The target, a DUF5817 domain-containing protein from Thermoplasmata: MMFAVVACRECLKKRMVDLADKTSTCPYCGTSGPHKNLNIYFQSEDQSLVRAALRQLTGFVPPVEKKSTSDADPYSTLEYRYEHCHSVDEKMRVLAEGLTAVYGEFTFEDLEKIEPKHAEKYLKAMLVEGYVHETKYGRYTA

The starting design, a 91-residue minibinder: NLIDQLNELLDILDENIEILNNLRSEISKLQKELREKRRKYGKDDPEVQKLKQKIREYLQKKEEVEQFIISDEEFIINTIEMIKIKYFLNQ

Co-folded model of the target and the binder:
Amino acid sequence: MMFAVVACRECLKKRMVDLADKTSTCPYCGTSGPHKNLNIYFQSEDQSLVRAALRQLTGFVPPVEKKSTSDADPYSTLEYRYEHCHSVDEKMRVLAEGLTAVYGEFTFEDLEKIEPKHAEKYLKAMLVEGYVHETKYGRYTA
Amino acid sequence: NLIDQLNELLDILDENIEILNNLRSEISKLQKELREKRRKYGKDDPEVQKLKQKIREYLQKKEEVEQFIISDEEFIINTIEMIKIKYFLNQ
């Protein structure tokens, strides 16, 4: 198992993650998301060293509530389903459901990470189709 | 004077934010209606297509209001800088 100190993509607070998982939920703001492309400040197989590093950086270590599962990672599920889409309409439905499952409320940048070439076109079409709605400025959900 | 100009710009910003919120609410209502009618009658139903076009039109209006807000915010920032300069020169 490999543990790391990362910064939350939403609130920017430093926290510990288990890199065996592909996603996690921030204990400070409740944001869920992938570990992909997060800045790693320190990593080790020894959780005690990672907790010590986190304490030195922040003065605080939140409890880890995630129980490890061997499958069912929502980001990996989204990537797999998206790769198997054969039409734009199917892509839009998979993105709407999958991004909502990963993030709860997702942003344009979350979509752009999966579809960098057509992100804007697809988001507009998803809004027109009603597959997603804007809950607040720049935040979407299915 | 510059303070009066700033207050006017802030009032315009408040109005456009209210318009934006109303557009978001209306789009959400149309999207609920669209999903319900598409489920009942299918995606090729003429009323489903009309709703999609109406949503597209409202999304365009929303984008236009967003551009006005961005422009207004730029004027607000510039007006604040002018006030700072005027205050600094009068010391």

The site spans a helical stretch of the target (Glu120, Lys124, Leu127, Val128, Glu129), a loop (Gly130, Tyr131, Val132) and a strand (His133, Glu134, Thr135, Lys136) leading to Tyr137. The binder faces it with two helices. Every structure and outcome here is a computer prediction, with no laboratory measurement behind it.

Each step makes one or more replacements in the template, the best design so far, and is compared with it. Only a gain changes the template. Residues numbered above 91 always belong to the target.

Q: In the binder's first helix, Arg24 rests against target Glu134, while Gln31 hydrogen-bonds to the backbone of Leu127 and Val132 and lies against Gly130 and His133. In the second, Lys62 forms a salt bridge with Glu134. What do p.Arg24Ser, p.Gln31Asn and p.Lys62Pro do together?

A: They bring a large predicted loss, and the binder cannot be placed reliably. Serine and asparagine have less reach, and proline removes a charge and tends to break helices. Any of these could be responsible.

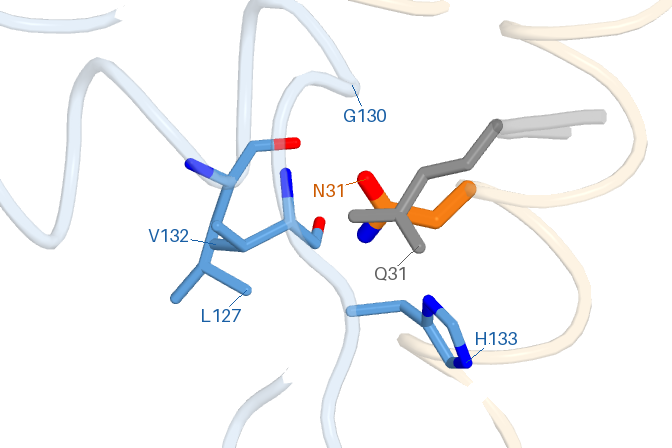
p.Gln31Asn near target Leu127, Gly130, Val132 and His133, with the old side chain gray, the new one orange and target residues blue. In every panel, a dashed line is a polar contact in that particular model; a bond that most other predictions lack is treated as absent in the text.

Q: Glu63, in the second helix, only grazes target Lys124. How does p.Glu63Gln fare?

A: The prediction is essentially unchanged. Glutamine grazes Lys124 too, so the charge seems to contribute little. The binder shifts, and its Lys52 stops packing against Glu129 at no evident cost.

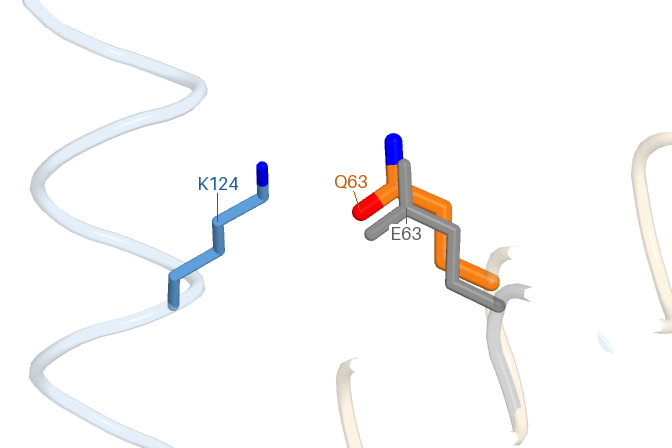
p.Glu63Gln beside target Lys124.

Q: Arg35, in the first helix, hydrogen-bonds to the backbone of target Gly130. What follows from p.Arg35Asn?

A: Neither a gain nor a loss is predicted. Asparagine keeps the bond, although the binder moves and Lys52 again loses its packing on Glu129. A hydrogen-bond donor appears sufficient here, with or without a charge.

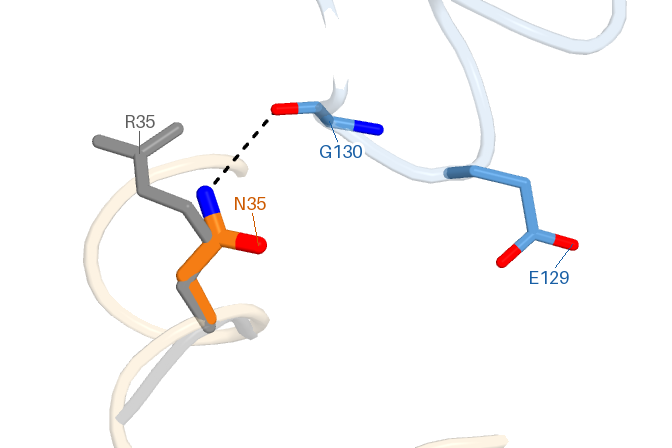
An overlay of p.Arg35Asn near target Glu129 and Gly130.

Q: Asp14, in the first helix, has no steady contact with the target. What is the effect of p.Asp14Glu?

A: The variant comes out level with the template. The longer acid makes no lasting contact either, which probably explains the tie. The same Lys52 packing lapses as the pose shifts.

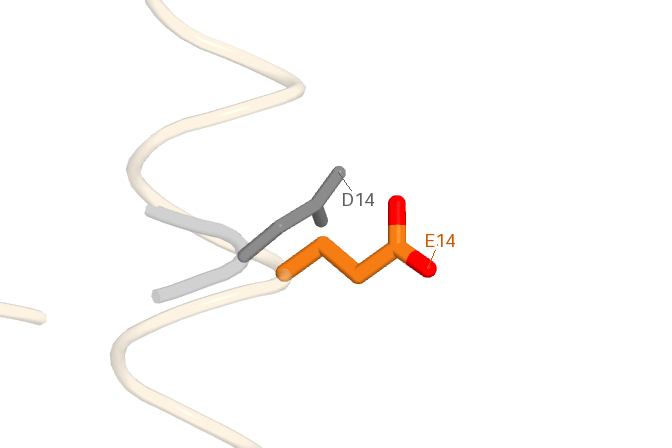
p.Asp14Glu, with no target residue close enough to draw.

Q: Lys52, in the second helix, lies against target Val128 and Glu129 and forms a salt bridge with the latter. What happens with p.Lys52Asp?

A: The predicted loss is large, with no dependable binding arrangement. Aspartate cannot pair with Glu129 and would probably repel it.

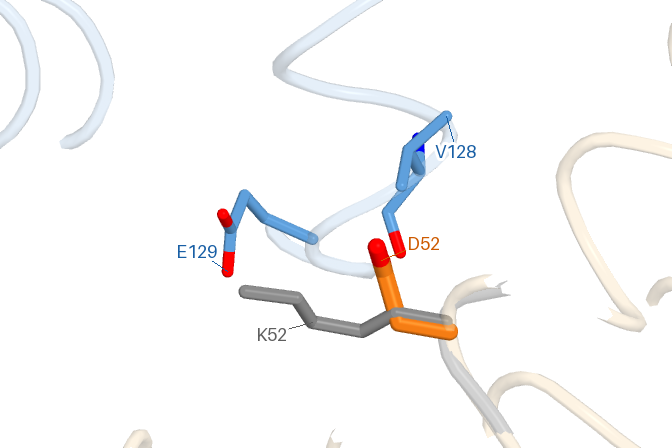
An overlay of p.Lys52Asp near target Val128 and Glu129.

Q: From the first helix, Arg38 forms a salt bridge with target Glu129, hydrogen-bonds to its backbone and leans on Tyr131. How does p.Arg38Gln compare?

A: It gives a predicted loss. The binder shifts, and glutamine merely brushes Glu129. It probably lacks the reach and charge that let arginine engage both side chain and backbone.

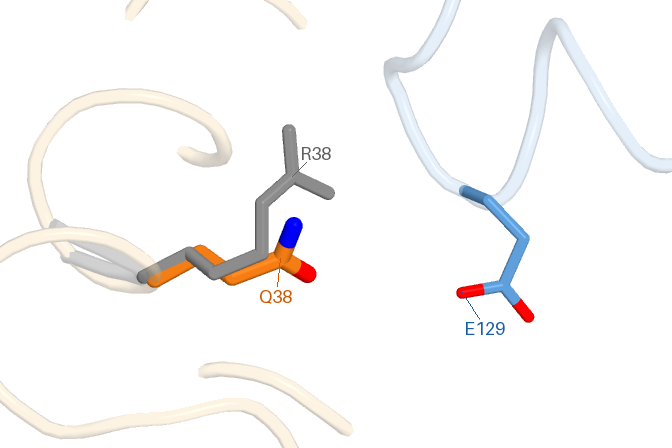
An overlay of p.Arg38Gln beside target Glu129.

Q: Gln31 bonds to the backbone of target Leu127 and Val132. What does p.Gln31Leu do?

A: A large predicted loss follows, and no convincing complex forms. Glutamine's amide can both donate and accept hydrogen bonds, whereas leucine's similarly sized side chain does neither. It would likely cover the target's backbone groups without satisfying them.

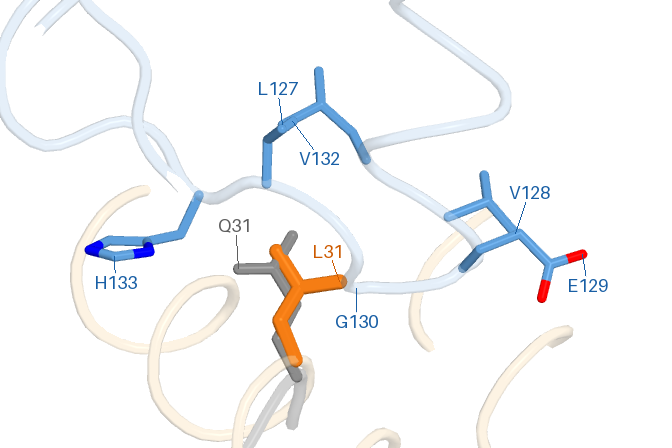
An overlay of p.Gln31Leu among target Leu127, Gly130, Val132 and His133.

Q: Glu18, in the first helix, makes no lasting target contact. What comes of p.Glu18Asn?

A: The prediction holds steady. Asparagine also stays clear of the target, so little seems to depend on this position. In the shifted pose, binder Arg24 gains packing on Lys136 while Lys52 loses it on Glu129.

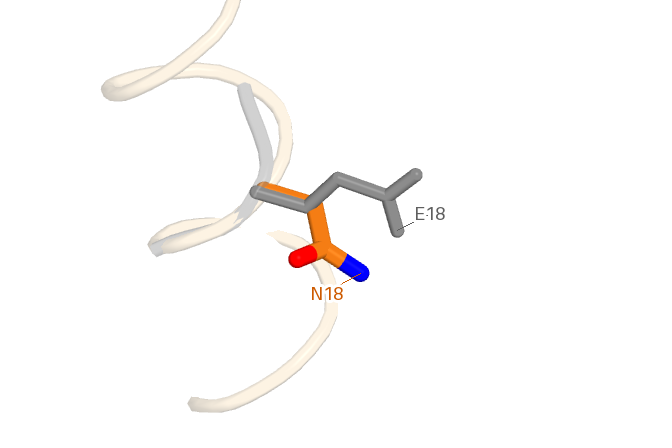
An overlay of p.Glu18Asn, with no target residue close enough to draw.

Q: Binder Arg24 rests against target Glu134. What is the result of p.Arg24Glu?

A: This replacement produces a large predicted loss and leaves the binder's position uncertain. It trades a long, positive side chain for an acid facing another acid, so repulsion and lost packing are both plausible causes.

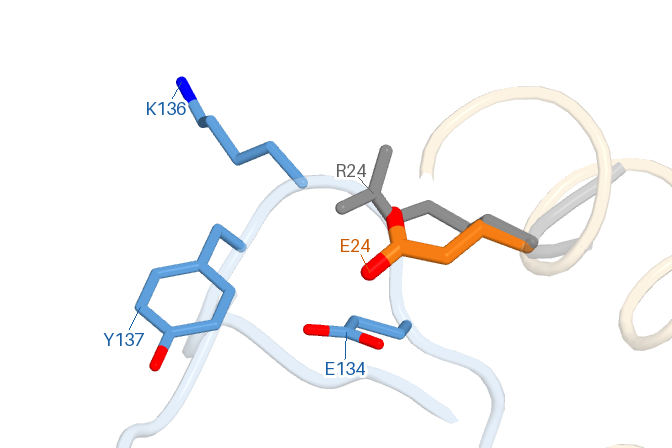
An overlay of p.Arg24Glu near target Glu134, Lys136 and Tyr137.

Q: Gln31 bonds to the target's backbone, Lys62 pairs with Glu134, and Glu63 grazes Lys124. How do p.Gln31Phe, p.Lys62Leu and p.Glu63Gln fare together?

A: The result is a large predicted loss, without a trustworthy pose. Since p.Glu63Gln is neutral alone, suspicion falls on the others. Phenylalanine is bulky and lacks the amide, and leucine cannot form a salt bridge, but their effects cannot be separated.

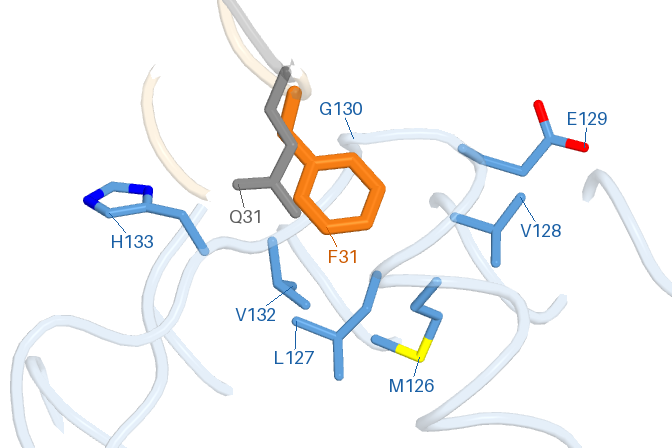
An overlay of p.Gln31Phe among target Leu127, Gly130, Val132 and His133.

Q: Lys52 packs against target Val128 and Glu129 and pairs with the latter's charge. What about p.Lys52Leu?

A: Here too the predicted loss is large, and no reliable pose emerges. Leucine could offer nonpolar packing and repels nothing, yet it fares as poorly as aspartate. Both remove the salt bridge, which suggests that the positive charge is essential.

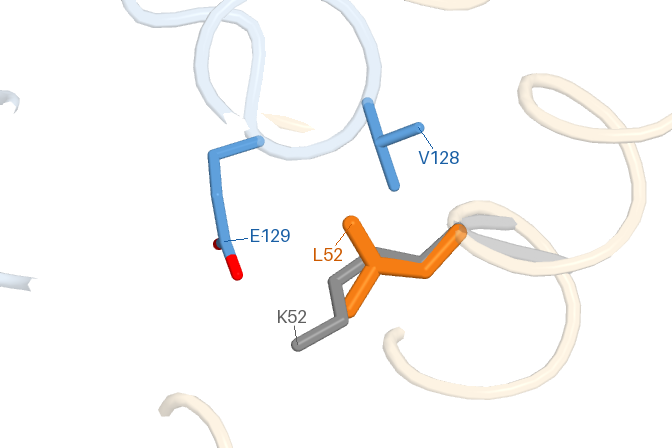
An overlay of p.Lys52Leu near target Val128 and Glu129.

Q: Leu34, in the first helix, sits against target Glu129. What does p.Leu34Val do?

A: It yields a predicted gain and enters the template. The pose shifts, and valine only skims Val128 and Glu129. Less bulk may let the helices settle better around Glu129, though the contacts alone do not explain the gain.

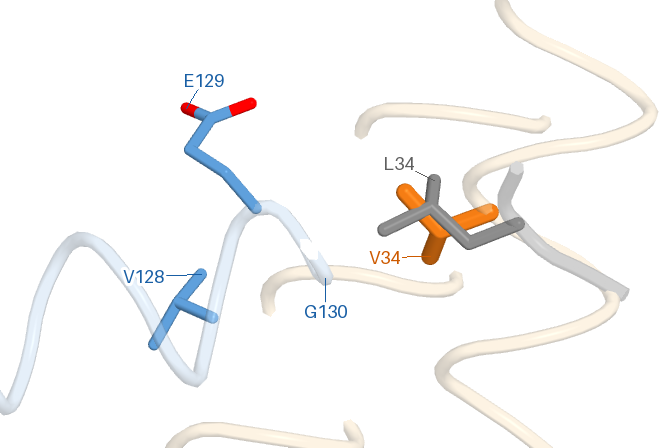
p.Leu34Val near target Val128, Glu129 and Gly130.

Q: Ser28, in the first helix, has no steady partner on the target. What happens with p.Ser28Tyr?

A: A gain is predicted, and Tyr28 joins Val34 in the template. The tyrosine packs against His133, and as the binder shifts, Arg24 picks up contact with Lys136. The aromatic ring probably covers surface that serine is too small to reach.

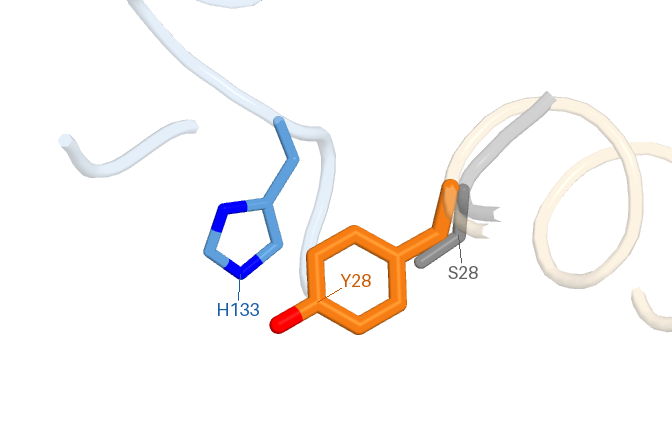
p.Ser28Tyr beside target His133.

Q: Glu66, in the second helix, lies against target Tyr137 and near the like charge of Glu134. How does p.Glu66Asp fare?

A: The predicted outcome is a tie. Aspartate hardly reaches Tyr137, while binder Leu20 now packs against that ring. Lost packing may be offset by this contact or by reduced repulsion.

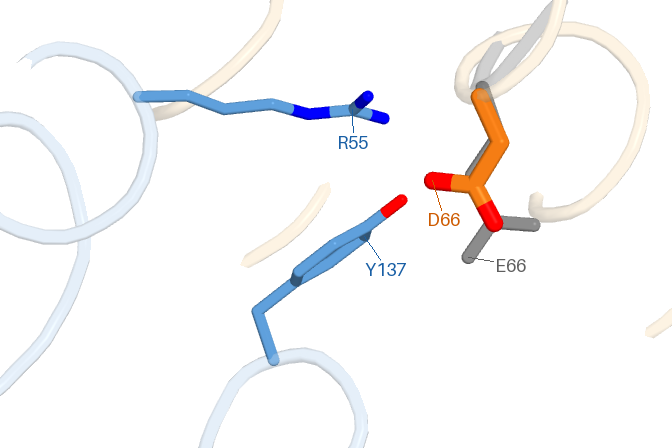
An overlay of p.Glu66Asp near the target's Arg55 and Tyr137.

Q: Ile55, in the binder's second helix, packs against target Val128. What follows from p.Ile55Lys?

A: The variant suffers a large predicted loss and has no dependable pose. Lysine would put a charge into a nonpolar contact, where shedding its water is probably too costly.

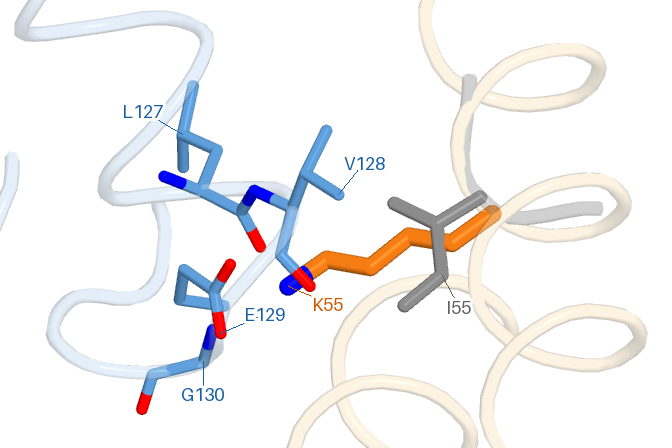
An overlay of p.Ile55Lys near target Leu127, Val128, Glu129 and Gly130.

Q: Leu30 in the first helix, and Gln60 and Ile85 in the second, all lack steady target contacts. What do p.Leu30Ile, p.Gln60Asp and p.Ile85Phe do together?

A: They deliver a predicted gain, and all three pass into the template. Asp60 forms a salt bridge with target Lys124, while Ile30 and Phe85 stay off the interface. The shift also brings binder Glu63 near the like charge of Glu120 and costs Arg24 a salt bridge it has acquired with Glu134. The Asp60 pairing is a plausible contributor, but effects on the binder's own packing could also matter, and none of the three is tested alone.

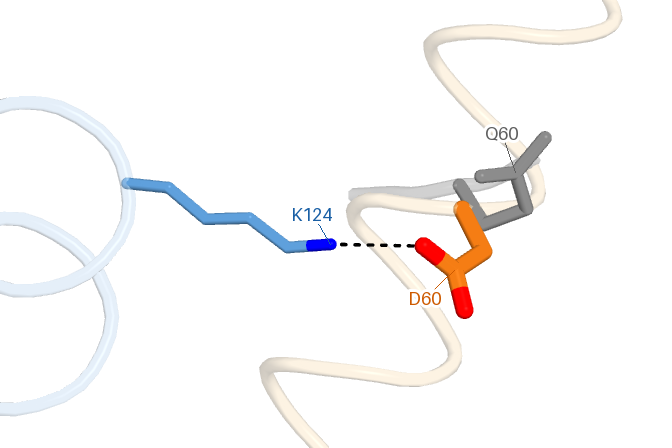
p.Gln60Asp beside target Lys124.

Q: Ser71, in the second helix, makes no lasting target contact. What is the effect of p.Ser71Lys?

A: No real difference is predicted, although the pose shifts. Lysine finds no steady partner, so its charge probably goes unused.

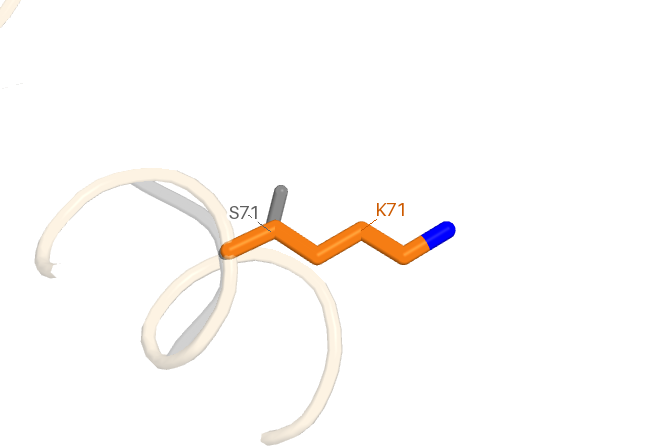
p.Ser71Lys, with no target residue close enough to draw.

Q: Gln31 bonds to the target's backbone, Asp60 pairs with Lys124, and Glu66 lies against Tyr137 near Glu134. What comes of p.Gln31Asn, p.Asp60Trp and p.Glu66Met?

A: Together they cause a large predicted loss, with no credible placement. Asparagine may be too short for the backbone bonds, and tryptophan gives up the salt bridge. This fits the other losses involving position 31, but no single cause is isolated.

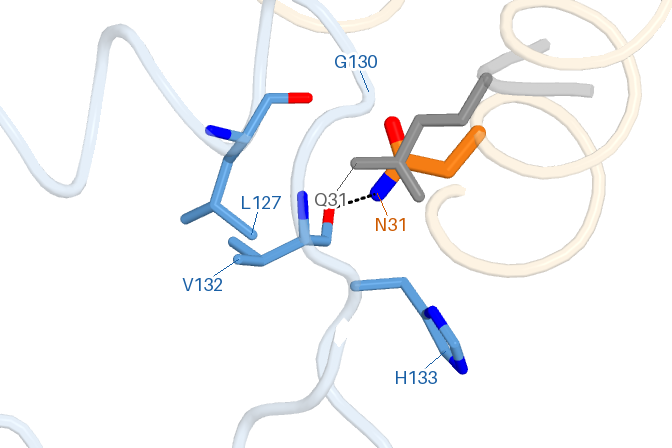
p.Gln31Asn near target Leu127, Gly130, Val132 and His133.

Q: Arg38 holds target Glu129 by side chain and backbone, Ile55 packs against Val128, and Asp60 pairs with Lys124. How do p.Arg38Met, p.Ile55Val and p.Asp60Glu fare?

A: The combination is a predicted loss. Methionine only brushes Glu129, valine still meets Val128, and Glu60 has no steady contact despite keeping the charge. In the shifted pose, binder Arg24 regains its bridge to Glu134, Arg35 packs on Gly130, and Glu63 leaves Glu120. These changes apparently cannot offset the broken bridges at 38 and 60, though each replacement's share is unknown.

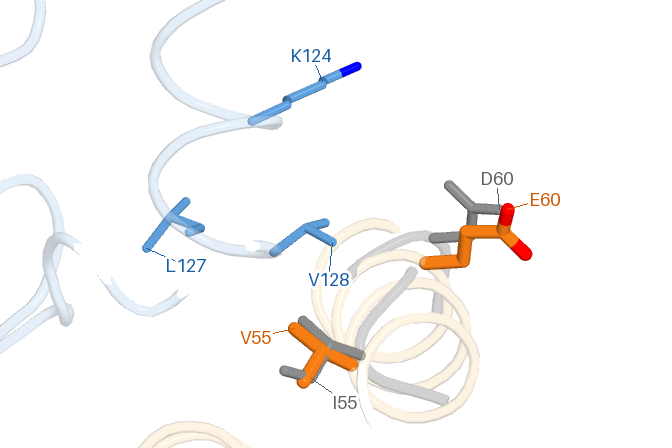
p.Ile55Val and p.Asp60Glu near target Lys124, Leu127 and Val128.

The best design carries p.Ser28Tyr, p.Leu30Ile, p.Leu34Val, p.Gln60Asp and p.Ile85Phe. It shows a large predicted gain over the start, and its interface is modelled with confidence.

Its sequence: NLIDQLNELLDILDENIEILNNLRSEIYKIQKEVREKRRKYGKDDPEVQKLKQKIREYLDKKEEVEQFIISDEEFIINTIEMIKFKYFLNQ

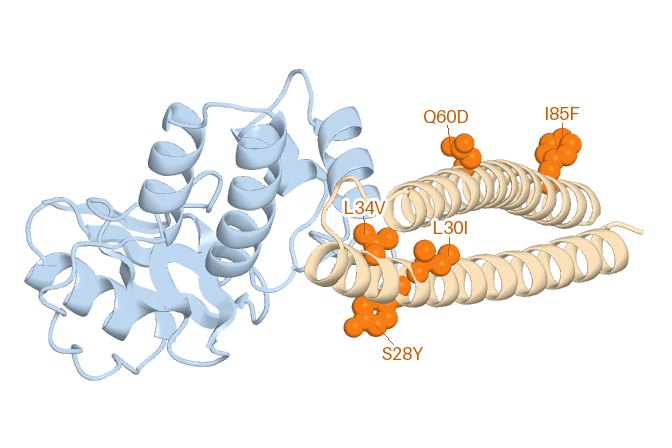
The whole final complex, with the target pale blue, the binder pale orange and side chains that differ from the start as orange spheres.

The predictions favor a binder that reaches the target's backbone and complements its acids. Position 31 calls for glutamine, bonding to Leu127 and Val132. Lys52 and Arg38 supply long, positive side chains for Glu129, and Arg24 suits the surface at Glu134 and Lys136. Lys62 also pairs with Glu134, though it is never replaced alone. At 35, either arginine or asparagine can bond to Gly130.

Around these polar contacts, the predictions favor a nonpolar side chain at binder position 55 against Val128, with Arg56 and Leu59 packing nearby on Val128 and Leu127. They prefer tyrosine to serine at 28, against His133, and valine to leucine at 34. Aspartate at 60 reaches Lys124, but its benefit is seen only alongside Ile30 and Phe85.

The changes to avoid, by these predictions, are a nonpolar residue at 31, an acid at 24, removal of the positive charge at 38 or 52, and lysine at 55. The single replacements tried at 14, 18, 63, 66 and 71 make little predicted difference.